Designing a minibinder for an adhesin biosynthesis regulator

How can a small helical protein hold a surface of loops and helices where charged, polar and oily groups lie side by side? Covering oily groups pays, but polar groups stripped of water need new partners. This is the problem that the adhesin biosynthesis transcription regulatory protein poses for a 74-residue minibinder. All structures and outcomes here are computed, not measured.

The target's sequence: MNYLVQGNESAARLELLLKLTKIESEDIKAALHDHLVRGFKASHAAHINNVQQQNFVRAYKKLNSIAQIVEQIKELDWAHFKKQI

The starting binder: SIFSKKDLKKAAKAEKETVKKAKKELPKYKGPPPKLIVFRNIMQKIIDKYGIPDDLANELRKRLSLILFILILQ

Modelled complex:
Amino acid sequence: MNYLVQGNESAARLELLLKLTKIESEDIKAALHDHLVRGFKASHAAHINNVQQQNFVRAYKKLNSIAQIVEQIKELDWAHFKKQI
Amino acid sequence: SIFSKKDLKKAAKAEKETVKKAKKELPKYKGPPPKLIVFRNIMQKIIDKYGIPDDLANELRKRLSLILFILILQ
């Protein structure tokens, strides 16, 4: 399941998610932005930023696993809020 | 005020029932993925299948995500 979907992310949300990773490559970060924020296809975003596809896919999978954890946290926060209303 | 005390109690009861129904429909943690995430994945598959150009796809993402957000959270 893709928790980060092409063109569906804000730059601010992507920046915060990246801070939770050890991804340091500026080219990989730019490729993720072009794909997830600007809505370019993954292969195009990787190519224009000089990122090998397998490196881009590994970075995406890592970021996606963190996004999944964030969704789980949001569900727990929502469950806690429901107990208080 | 043009509303009777009976009318106000009736409205308050209906409001409580609406809130109670909405609480039952809230997503569960550790359950299936959130409906918005599922919708985005389905939309991306359609975009890919029909070769929708990126500019049009981005416009669809903006407009349909707002509509679905409203419908899912109701």

Each variant makes substitutions in the baseline, the best binder so far. At first this is the starting design, which has no reliable placement on the target and so no contacts to describe.

1. Problem: The binder changes Lys28 to Gly in helix 1 and Arg40 to Asp in helix 2. Does predicted binding get worse or better? Solution: Worse, and the baseline stays. The variant has no reliable placement either, so contacts cannot explain the result.

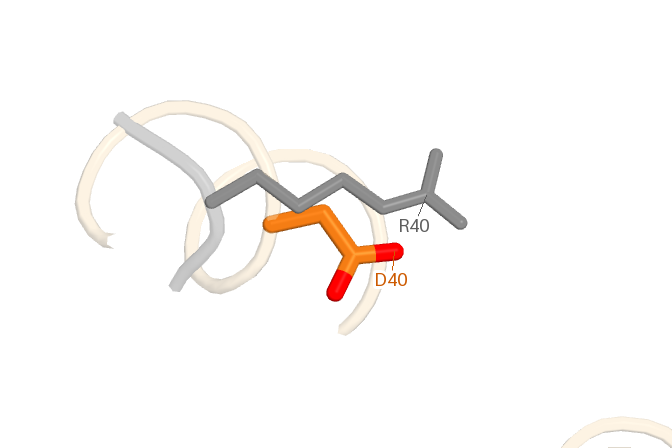
Arg40 to Asp, with the old binder overlaid on the new pose, the old side chain gray and the new orange; target residues, blue in close-ups, are too distant to appear. Throughout, dashed lines are the polar contacts of just the one model drawn; only those that persist from model to model count as bonds in the text.

2. Problem: Helix 1 takes Leu26 to Phe and Lys28 to Ile. True or false: the variant is expected to bind less well than the baseline? Solution: False; it is predicted to bind about as well, and neither substitution is kept. The helix is oilier, but no dependable binding position emerges.

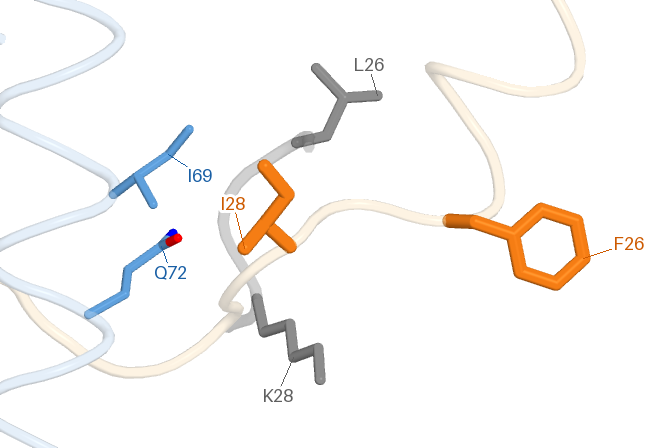
Leu26 to Phe and Lys28 to Ile, with the old binder overlaid on the new pose beside target Ile69 and Gln72.

3. Problem: Are Ile37 to Met and Asn41 to Phe, both in helix 2, likely to make the binder stickier toward the target? Solution: No, it is predicted to be less sticky, and the baseline stands. With the binder's position still uncertain, no contact accounts for the decline.

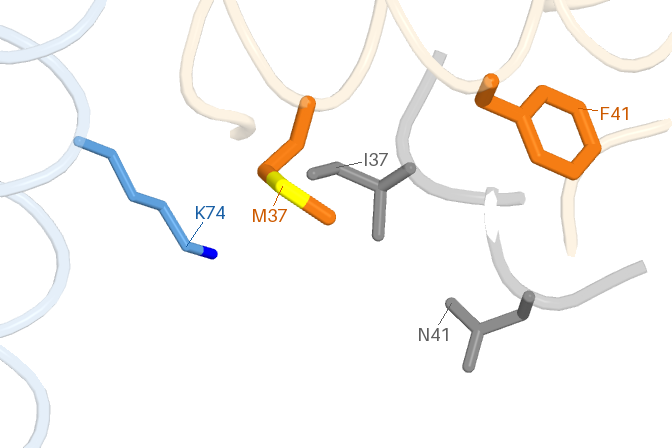
Ile37 to Met and Asn41 to Phe, with the old binder overlaid on the new pose beside target Lys74.

4. Problem: Do Gln44 to Leu in helix 2 and Ser65 to Gln in helix 3 weaken or strengthen the binder's grip? Solution: They weaken the modelled grip and are dropped. Neither design settles convincingly on the target, so the reason remains open.

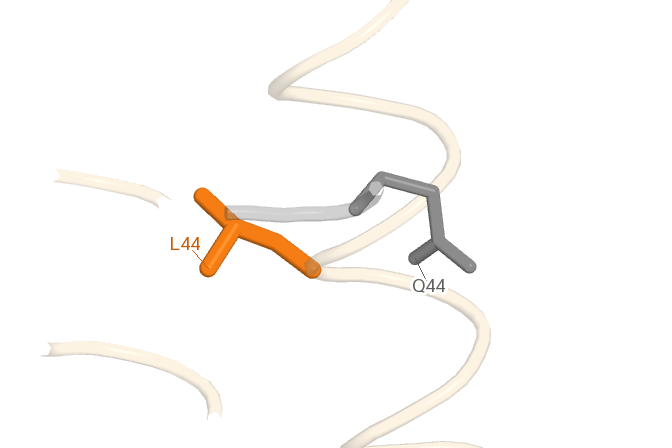
Gln44 to Leu, with the old binder overlaid on the new pose and no target residue near enough to draw.

5. Problem: With Lys23 to Gln in helix 1 and Ser65 to Asn in helix 3, which word fits predicted binding, stronger or weaker? Solution: Neither; it is about equal. These polar exchanges leave the placement unresolved and are not kept.

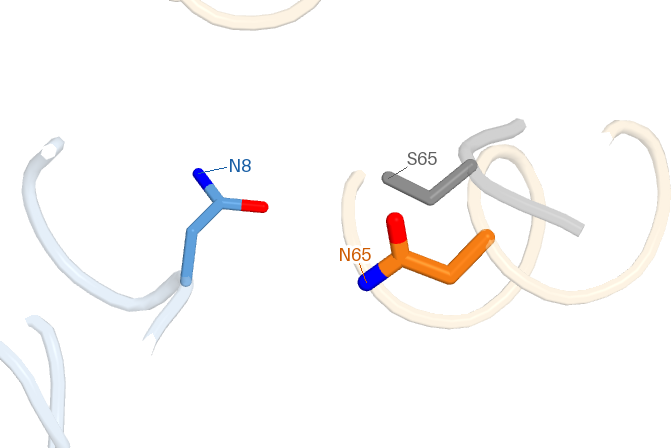
Ser65 to Asn, shown with target Asn8.

6. Problem: Can Pro33 to Phe in helix 2 and Leu66 to Arg in helix 3 be regarded as beneficial for engaging the target? Solution: Yes, the predicted benefit is large, and this becomes the baseline. The binder now has a defined position, with Phe33 against target Met1 and Tyr3, while Arg66 makes no lasting contact. The aromatic ring plausibly supplies a hydrophobic foothold, though the two substitutions' contributions cannot be separated.

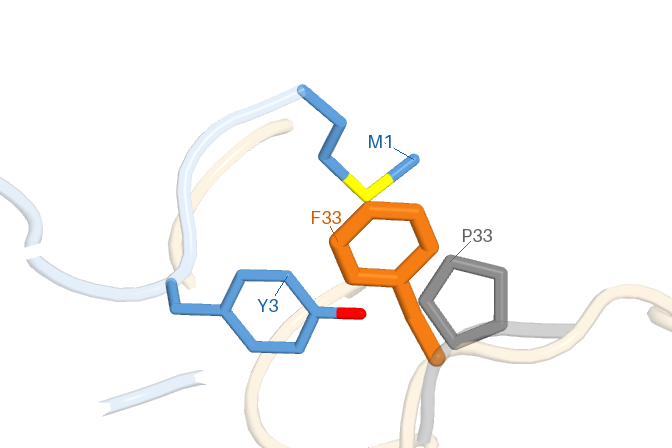
Pro33 to Phe, shown with target Met1 and Tyr3.

7. Problem: Binder Gln44 lies against target Val5 and Gln6, hydrogen bonding to the latter. Binder Asp54, in helix 3, rests on target Gly39 and Phe40, hydrogen bonds to Gln6 and the Lys41 backbone, and forms a salt bridge with Lys41. With Gln44 to Leu and Asp54 to Val, does binding get worse or better? Solution: Far worse, by prediction, so the baseline stays. The binder loses its defined position, probably because hydrocarbon side chains cannot replace those polar links.

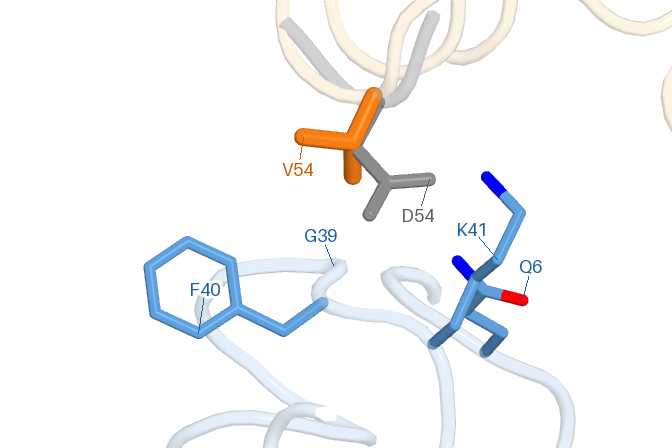
Asp54 to Val, with the variant overlaid on the earlier pose beside target Gln6, Gly39, Phe40 and Lys41.

8. Problem: Binder Pro34, early in helix 2, leans on target Glu71. True or false: with Pro34 to Lys, the variant is expected to bind less well than the baseline? Solution: False; it is predicted to bind better and becomes the baseline. Lys34 only grazes target Tyr3 and Glu75, but its neighbours rearrange. Binder Phe33 moves from target Met1 and Tyr3 to Lys74 and Glu75, and binder Ile37 replaces Val38 against target Met1. The gain may come from this reseating once the rigid proline is gone.

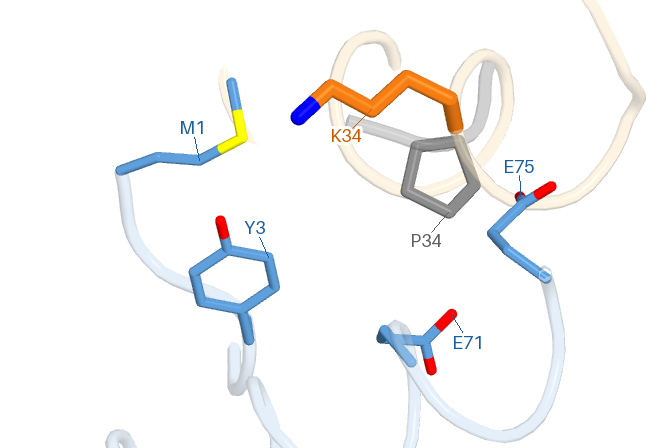
Pro34 to Lys, shown with target Met1, Tyr3, Glu71 and Glu75.

9. Problem: Binder Pro32, in helix 2, brushes target Trp78. Binder Arg61, in helix 3, lies along target Gln6 and Gly7 and hydrogen bonds to the Gln6 backbone. Are Pro32 to Asp and Arg61 to Leu likely to make the binder stickier? Solution: No, it is predicted to be far less sticky, and both are discarded. Its placement becomes uncertain. Leucine's inability to hydrogen bond is a plausible cause, though the new aspartate may contribute.

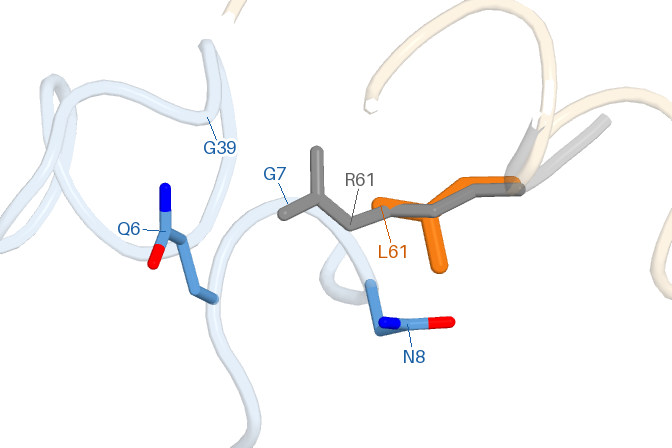
Arg61 to Leu, with the variant overlaid on the earlier pose beside target Gln6, Gly7, Asn8 and Gly39.

10. Problem: Binder Asn41 touches target Asn2 and hydrogen bonds to its backbone, while binder Gln44 holds target Val5 and Gln6. Do Asn41 to Met and Gln44 to Arg weaken or strengthen the grip? Solution: They greatly weaken the computed grip, and the baseline stands. No trustworthy arrangement remains. Amides can both donate and accept hydrogen bonds, which may suit this target loop better than oily methionine or long, charged arginine.

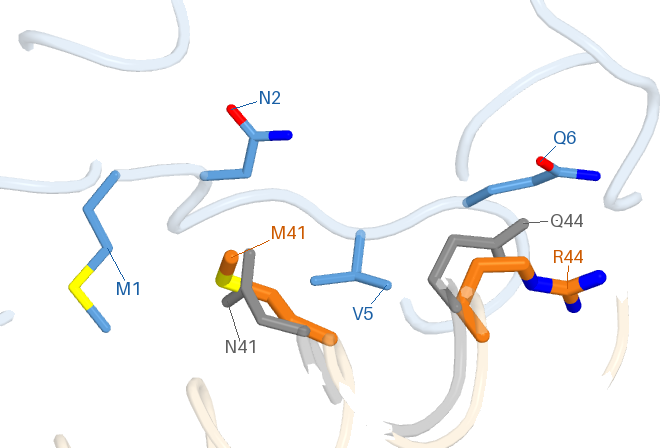
Asn41 to Met and Gln44 to Arg, shown with target Met1, Asn2, Val5 and Gln6.

11. Problem: Binder Ala12 in helix 1 and Leu68 in helix 3 have no consistent contact with the target. After Ala12 to Val and Leu68 to Gly, is binding stronger or weaker? Solution: Stronger, as modelled, and both are carried forward. Neither new residue engages the target steadily, so contacts do not explain the gain.

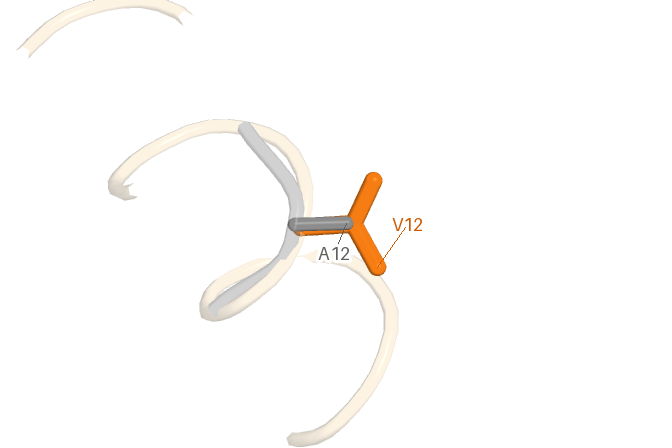
Ala12 to Val, with no target residue near enough to draw.

12. Problem: Binder Asp54 links target Gln6 with the loop running from Gly39 to Lys41. Can Asp54 to Trp be regarded as beneficial for engagement? Solution: No, it is predicted to be detrimental and is not kept. Tryptophan rests on target Phe40, but the hydrogen bonds and salt bridge vanish. This lone substitution suggests that aromatic bulk cannot make up for a well-placed carboxylate.

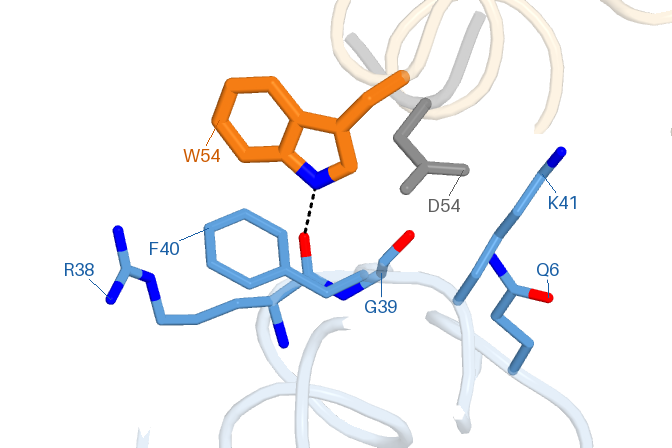
Asp54 to Trp, shown with target Gln6, Arg38, Gly39, Phe40 and Lys41.

13. Problem: Binder Asp54 bonds to target Gln6 and Lys41, and a turn further along, Asn58 hydrogen bonds to the backbone of target Arg38. With Asp54 to Glu and Asn58 to Tyr, does binding get worse or better? Solution: Worse, by prediction, leaving the baseline unchanged. Glu54 retains target Phe40 and the Lys41 backbone and adds a hydrogen bond to His44, but loses Gln6, Gly39 and the salt bridge. Tyr58 only skims target Arg38, and binder Arg61 no longer nestles against target Gln6. Reach may matter as well as charge, although the tyrosine could also be responsible.

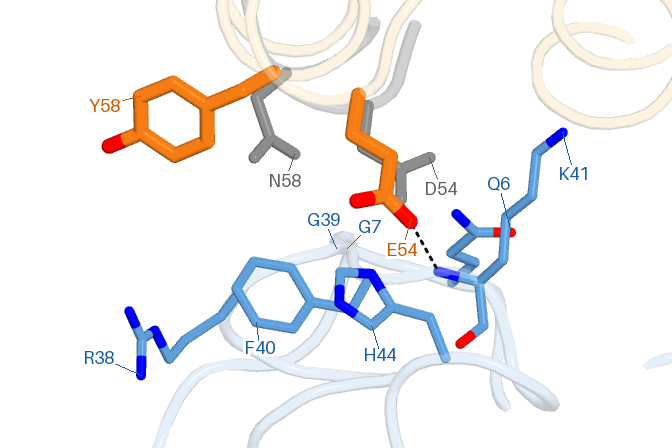
Asp54 to Glu and Asn58 to Tyr, shown with target residues including Gln6, Arg38, Phe40, Lys41 and His44.

14. Problem: Binder Gly31, in a loop, and Leu36, in helix 2, lack lasting target contacts. True or false: with Gly31 to Ser and Leu36 to Lys, the variant is expected to bind less well? Solution: False; it is predicted to bind better and becomes the baseline. Ser31 hydrogen bonds to target Glu75, Lys36 finds no regular partner, and binder Arg40 gains a salt bridge with target Glu9. Pairing these acidic groups may explain the gain, but neither substitution is tested alone.

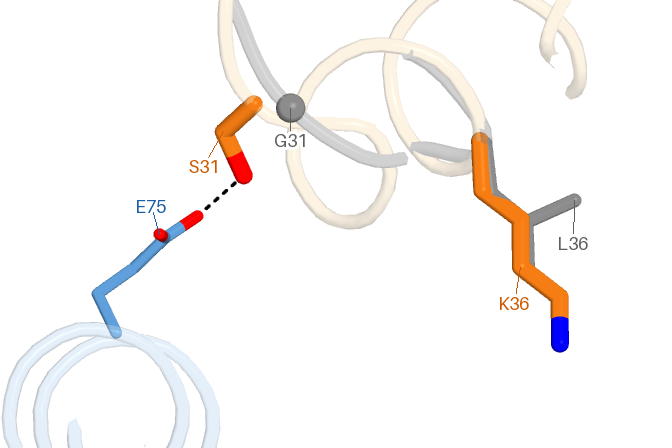
Gly31 to Ser and Leu36 to Lys, shown with target Glu75.

15. Problem: Binder Lys34 now rests on target Met1, and binder Asp54 keeps its links to target Gln6 and Gly39 through Lys41. Are Lys34 to Ala and Asp54 to Pro likely to make the binder stickier? Solution: No, it is expected to be less sticky, and the baseline stays. Ala34 scarcely reaches target Glu75, and Pro54 has no stable contact. Losing the aspartate's bonds is again a likely cause, perhaps compounded by the shorter side chain at 34.

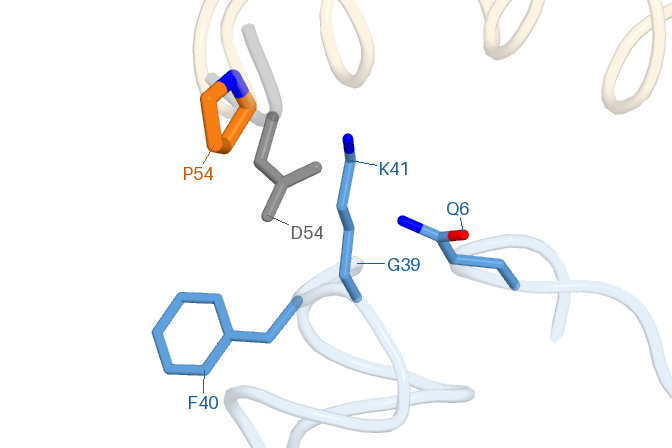
Asp54 to Pro, shown with target Gln6, Gly39, Phe40 and Lys41.

16. Problem: Binder Ile37 sits among target Met1, Tyr3 and Glu71, and binder Asn58 bonds to the backbone of target Arg38. Do Ile37 to Lys and Asn58 to Glu weaken or strengthen the grip? Solution: They sharply weaken the predicted grip and are dropped. The binder no longer has a clear position. Lysine may bring charge into a largely oily patch, while glutamate cannot donate a hydrogen bond as asparagine can.

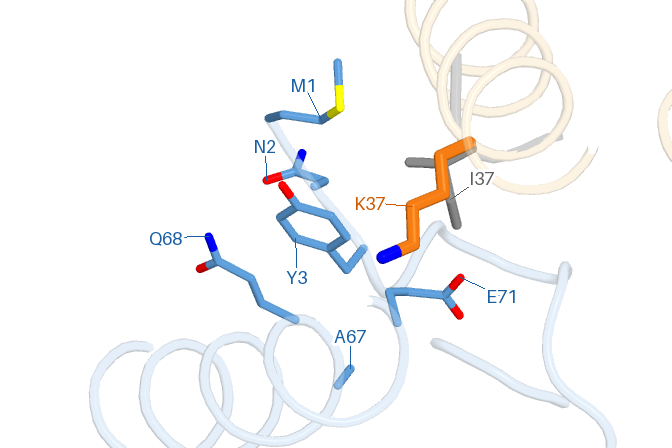
Ile37 to Lys, with the variant overlaid on the earlier pose beside target residues including Met1, Tyr3 and Glu71.

17. Problem: Binder Ile37 meets target Met1, Tyr3 and Glu71, and binder Gln44 meets target Val5 and Gln6. Which word fits binding after Ile37 to Tyr and Gln44 to Met, stronger or weaker? Solution: Much weaker, as computed, so the baseline stands. No dependable complex emerges. Tyrosine may be too bulky for isoleucine's niche, and methionine lacks glutamine's hydrogen-bonding amide; either could be the cause.

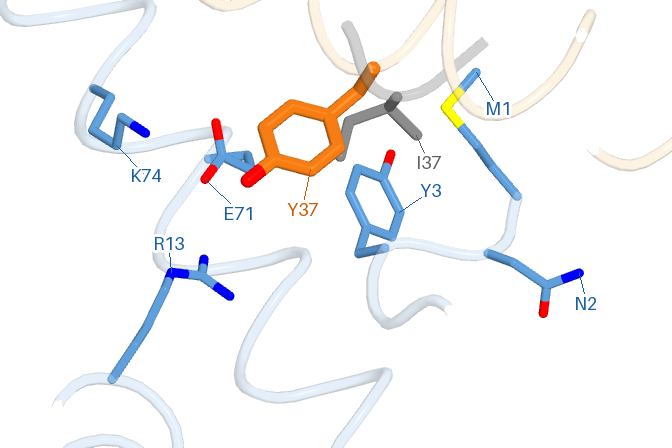
Ile37 to Tyr, shown with target residues including Met1, Tyr3, Glu71 and Lys74.

18. Problem: Binder Arg40 lies against target Val5 and Asn8, hydrogen bonds to the side chain and backbone of Asn8, and pairs with Glu9. Binder Asp48, also in helix 2, grazes target Gln6. Can Arg40 to Asn and Asp48 to Gln be regarded as beneficial? Solution: No, they are predicted to be highly detrimental and are discarded. Asn40 keeps target Val5 and a hydrogen bond to Asn8, but loses the backbone bond and salt bridge. Gln48 has no steady partner. Binder Gln44 switches from target Gln6 to Asn2, and binder Lys34 leaves target Met1. Losing arginine's reach and charge probably unsettles the helix's contacts, though Gln48 may play a part.

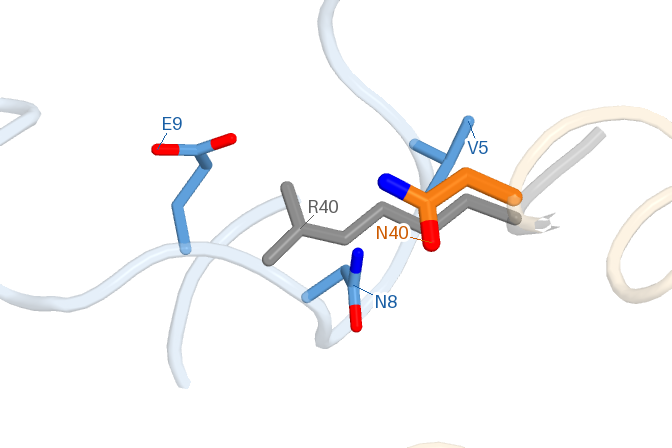
Arg40 to Asn, shown with target Val5, Asn8 and Glu9.

19. Problem: Binder Ser31 hydrogen bonds to target Glu75, and binder Gln44 touches target Val5 and bonds to Gln6. With Ser31 to Asp and Gln44 to Leu, does binding get worse or better? Solution: Far worse, by prediction, and the baseline stays. The binding position is no longer reliable. Aspartate may repel target Glu75, and leucine cannot maintain the hydrogen bond to target Gln6.

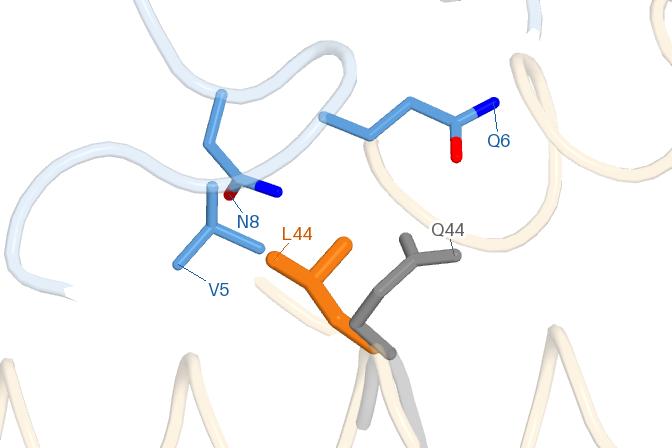
Gln44 to Leu, with the variant overlaid on the earlier pose beside target Val5, Gln6 and Asn8.

The best design overall is variant 14, with a confidently modelled interface and far better predicted binding than the start. It carries Ala12 to Val, Gly31 to Ser, Pro33 to Phe, Pro34 to Lys, Leu36 to Lys, Leu66 to Arg and Leu68 to Gly.

Its sequence: SIFSKKDLKKAVKAEKETVKKAKKELPKYKSPFKKKIVFRNIMQKIIDKYGIPDDLANELRKRLSRIGFILILQ

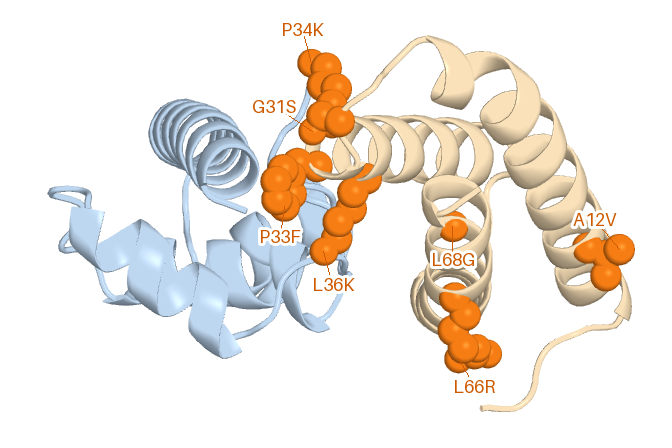
The whole final complex, with the target pale blue, the binder pale orange and the side chains that differ from the start as orange spheres.

What does this target want from a binder? The predictions favor a hydrophobic patch beside a closely fitted polar network. Early in helix 2, aromatic Phe33 covers target Lys74, Glu75 and Trp78, branched Ile37 fits among target Met1, Tyr3 and Glu71, and Lys34 rests on target Met1. Just before them, small, neutral Ser31 hydrogen bonds to target Glu75.

Along the target's loops, the predictions favor long, positive Arg40 for target Asn8 and Glu9, and the amides Asn41 and Gln44 for target Asn2 and Gln6. In helix 3, short, acidic Asp54 joins target Gln6 and Lys41, while Asn58 and Arg61 hydrogen bond to the target backbone at Arg38 and Gln6.

The predictions disfavor proline at 34 and every tested replacement of Asp54. Evidence from paired substitutions, which is less direct, also argues against proline at 33, an acid at 31, charge or extra bulk at 37, short side chains at 40, any tested replacement of Gln44 or Asn58, and oily residues at 41 or 61. Binder positions 12, 36, 66 and 68 change along the way without steady target contacts, and their individual value remains unknown.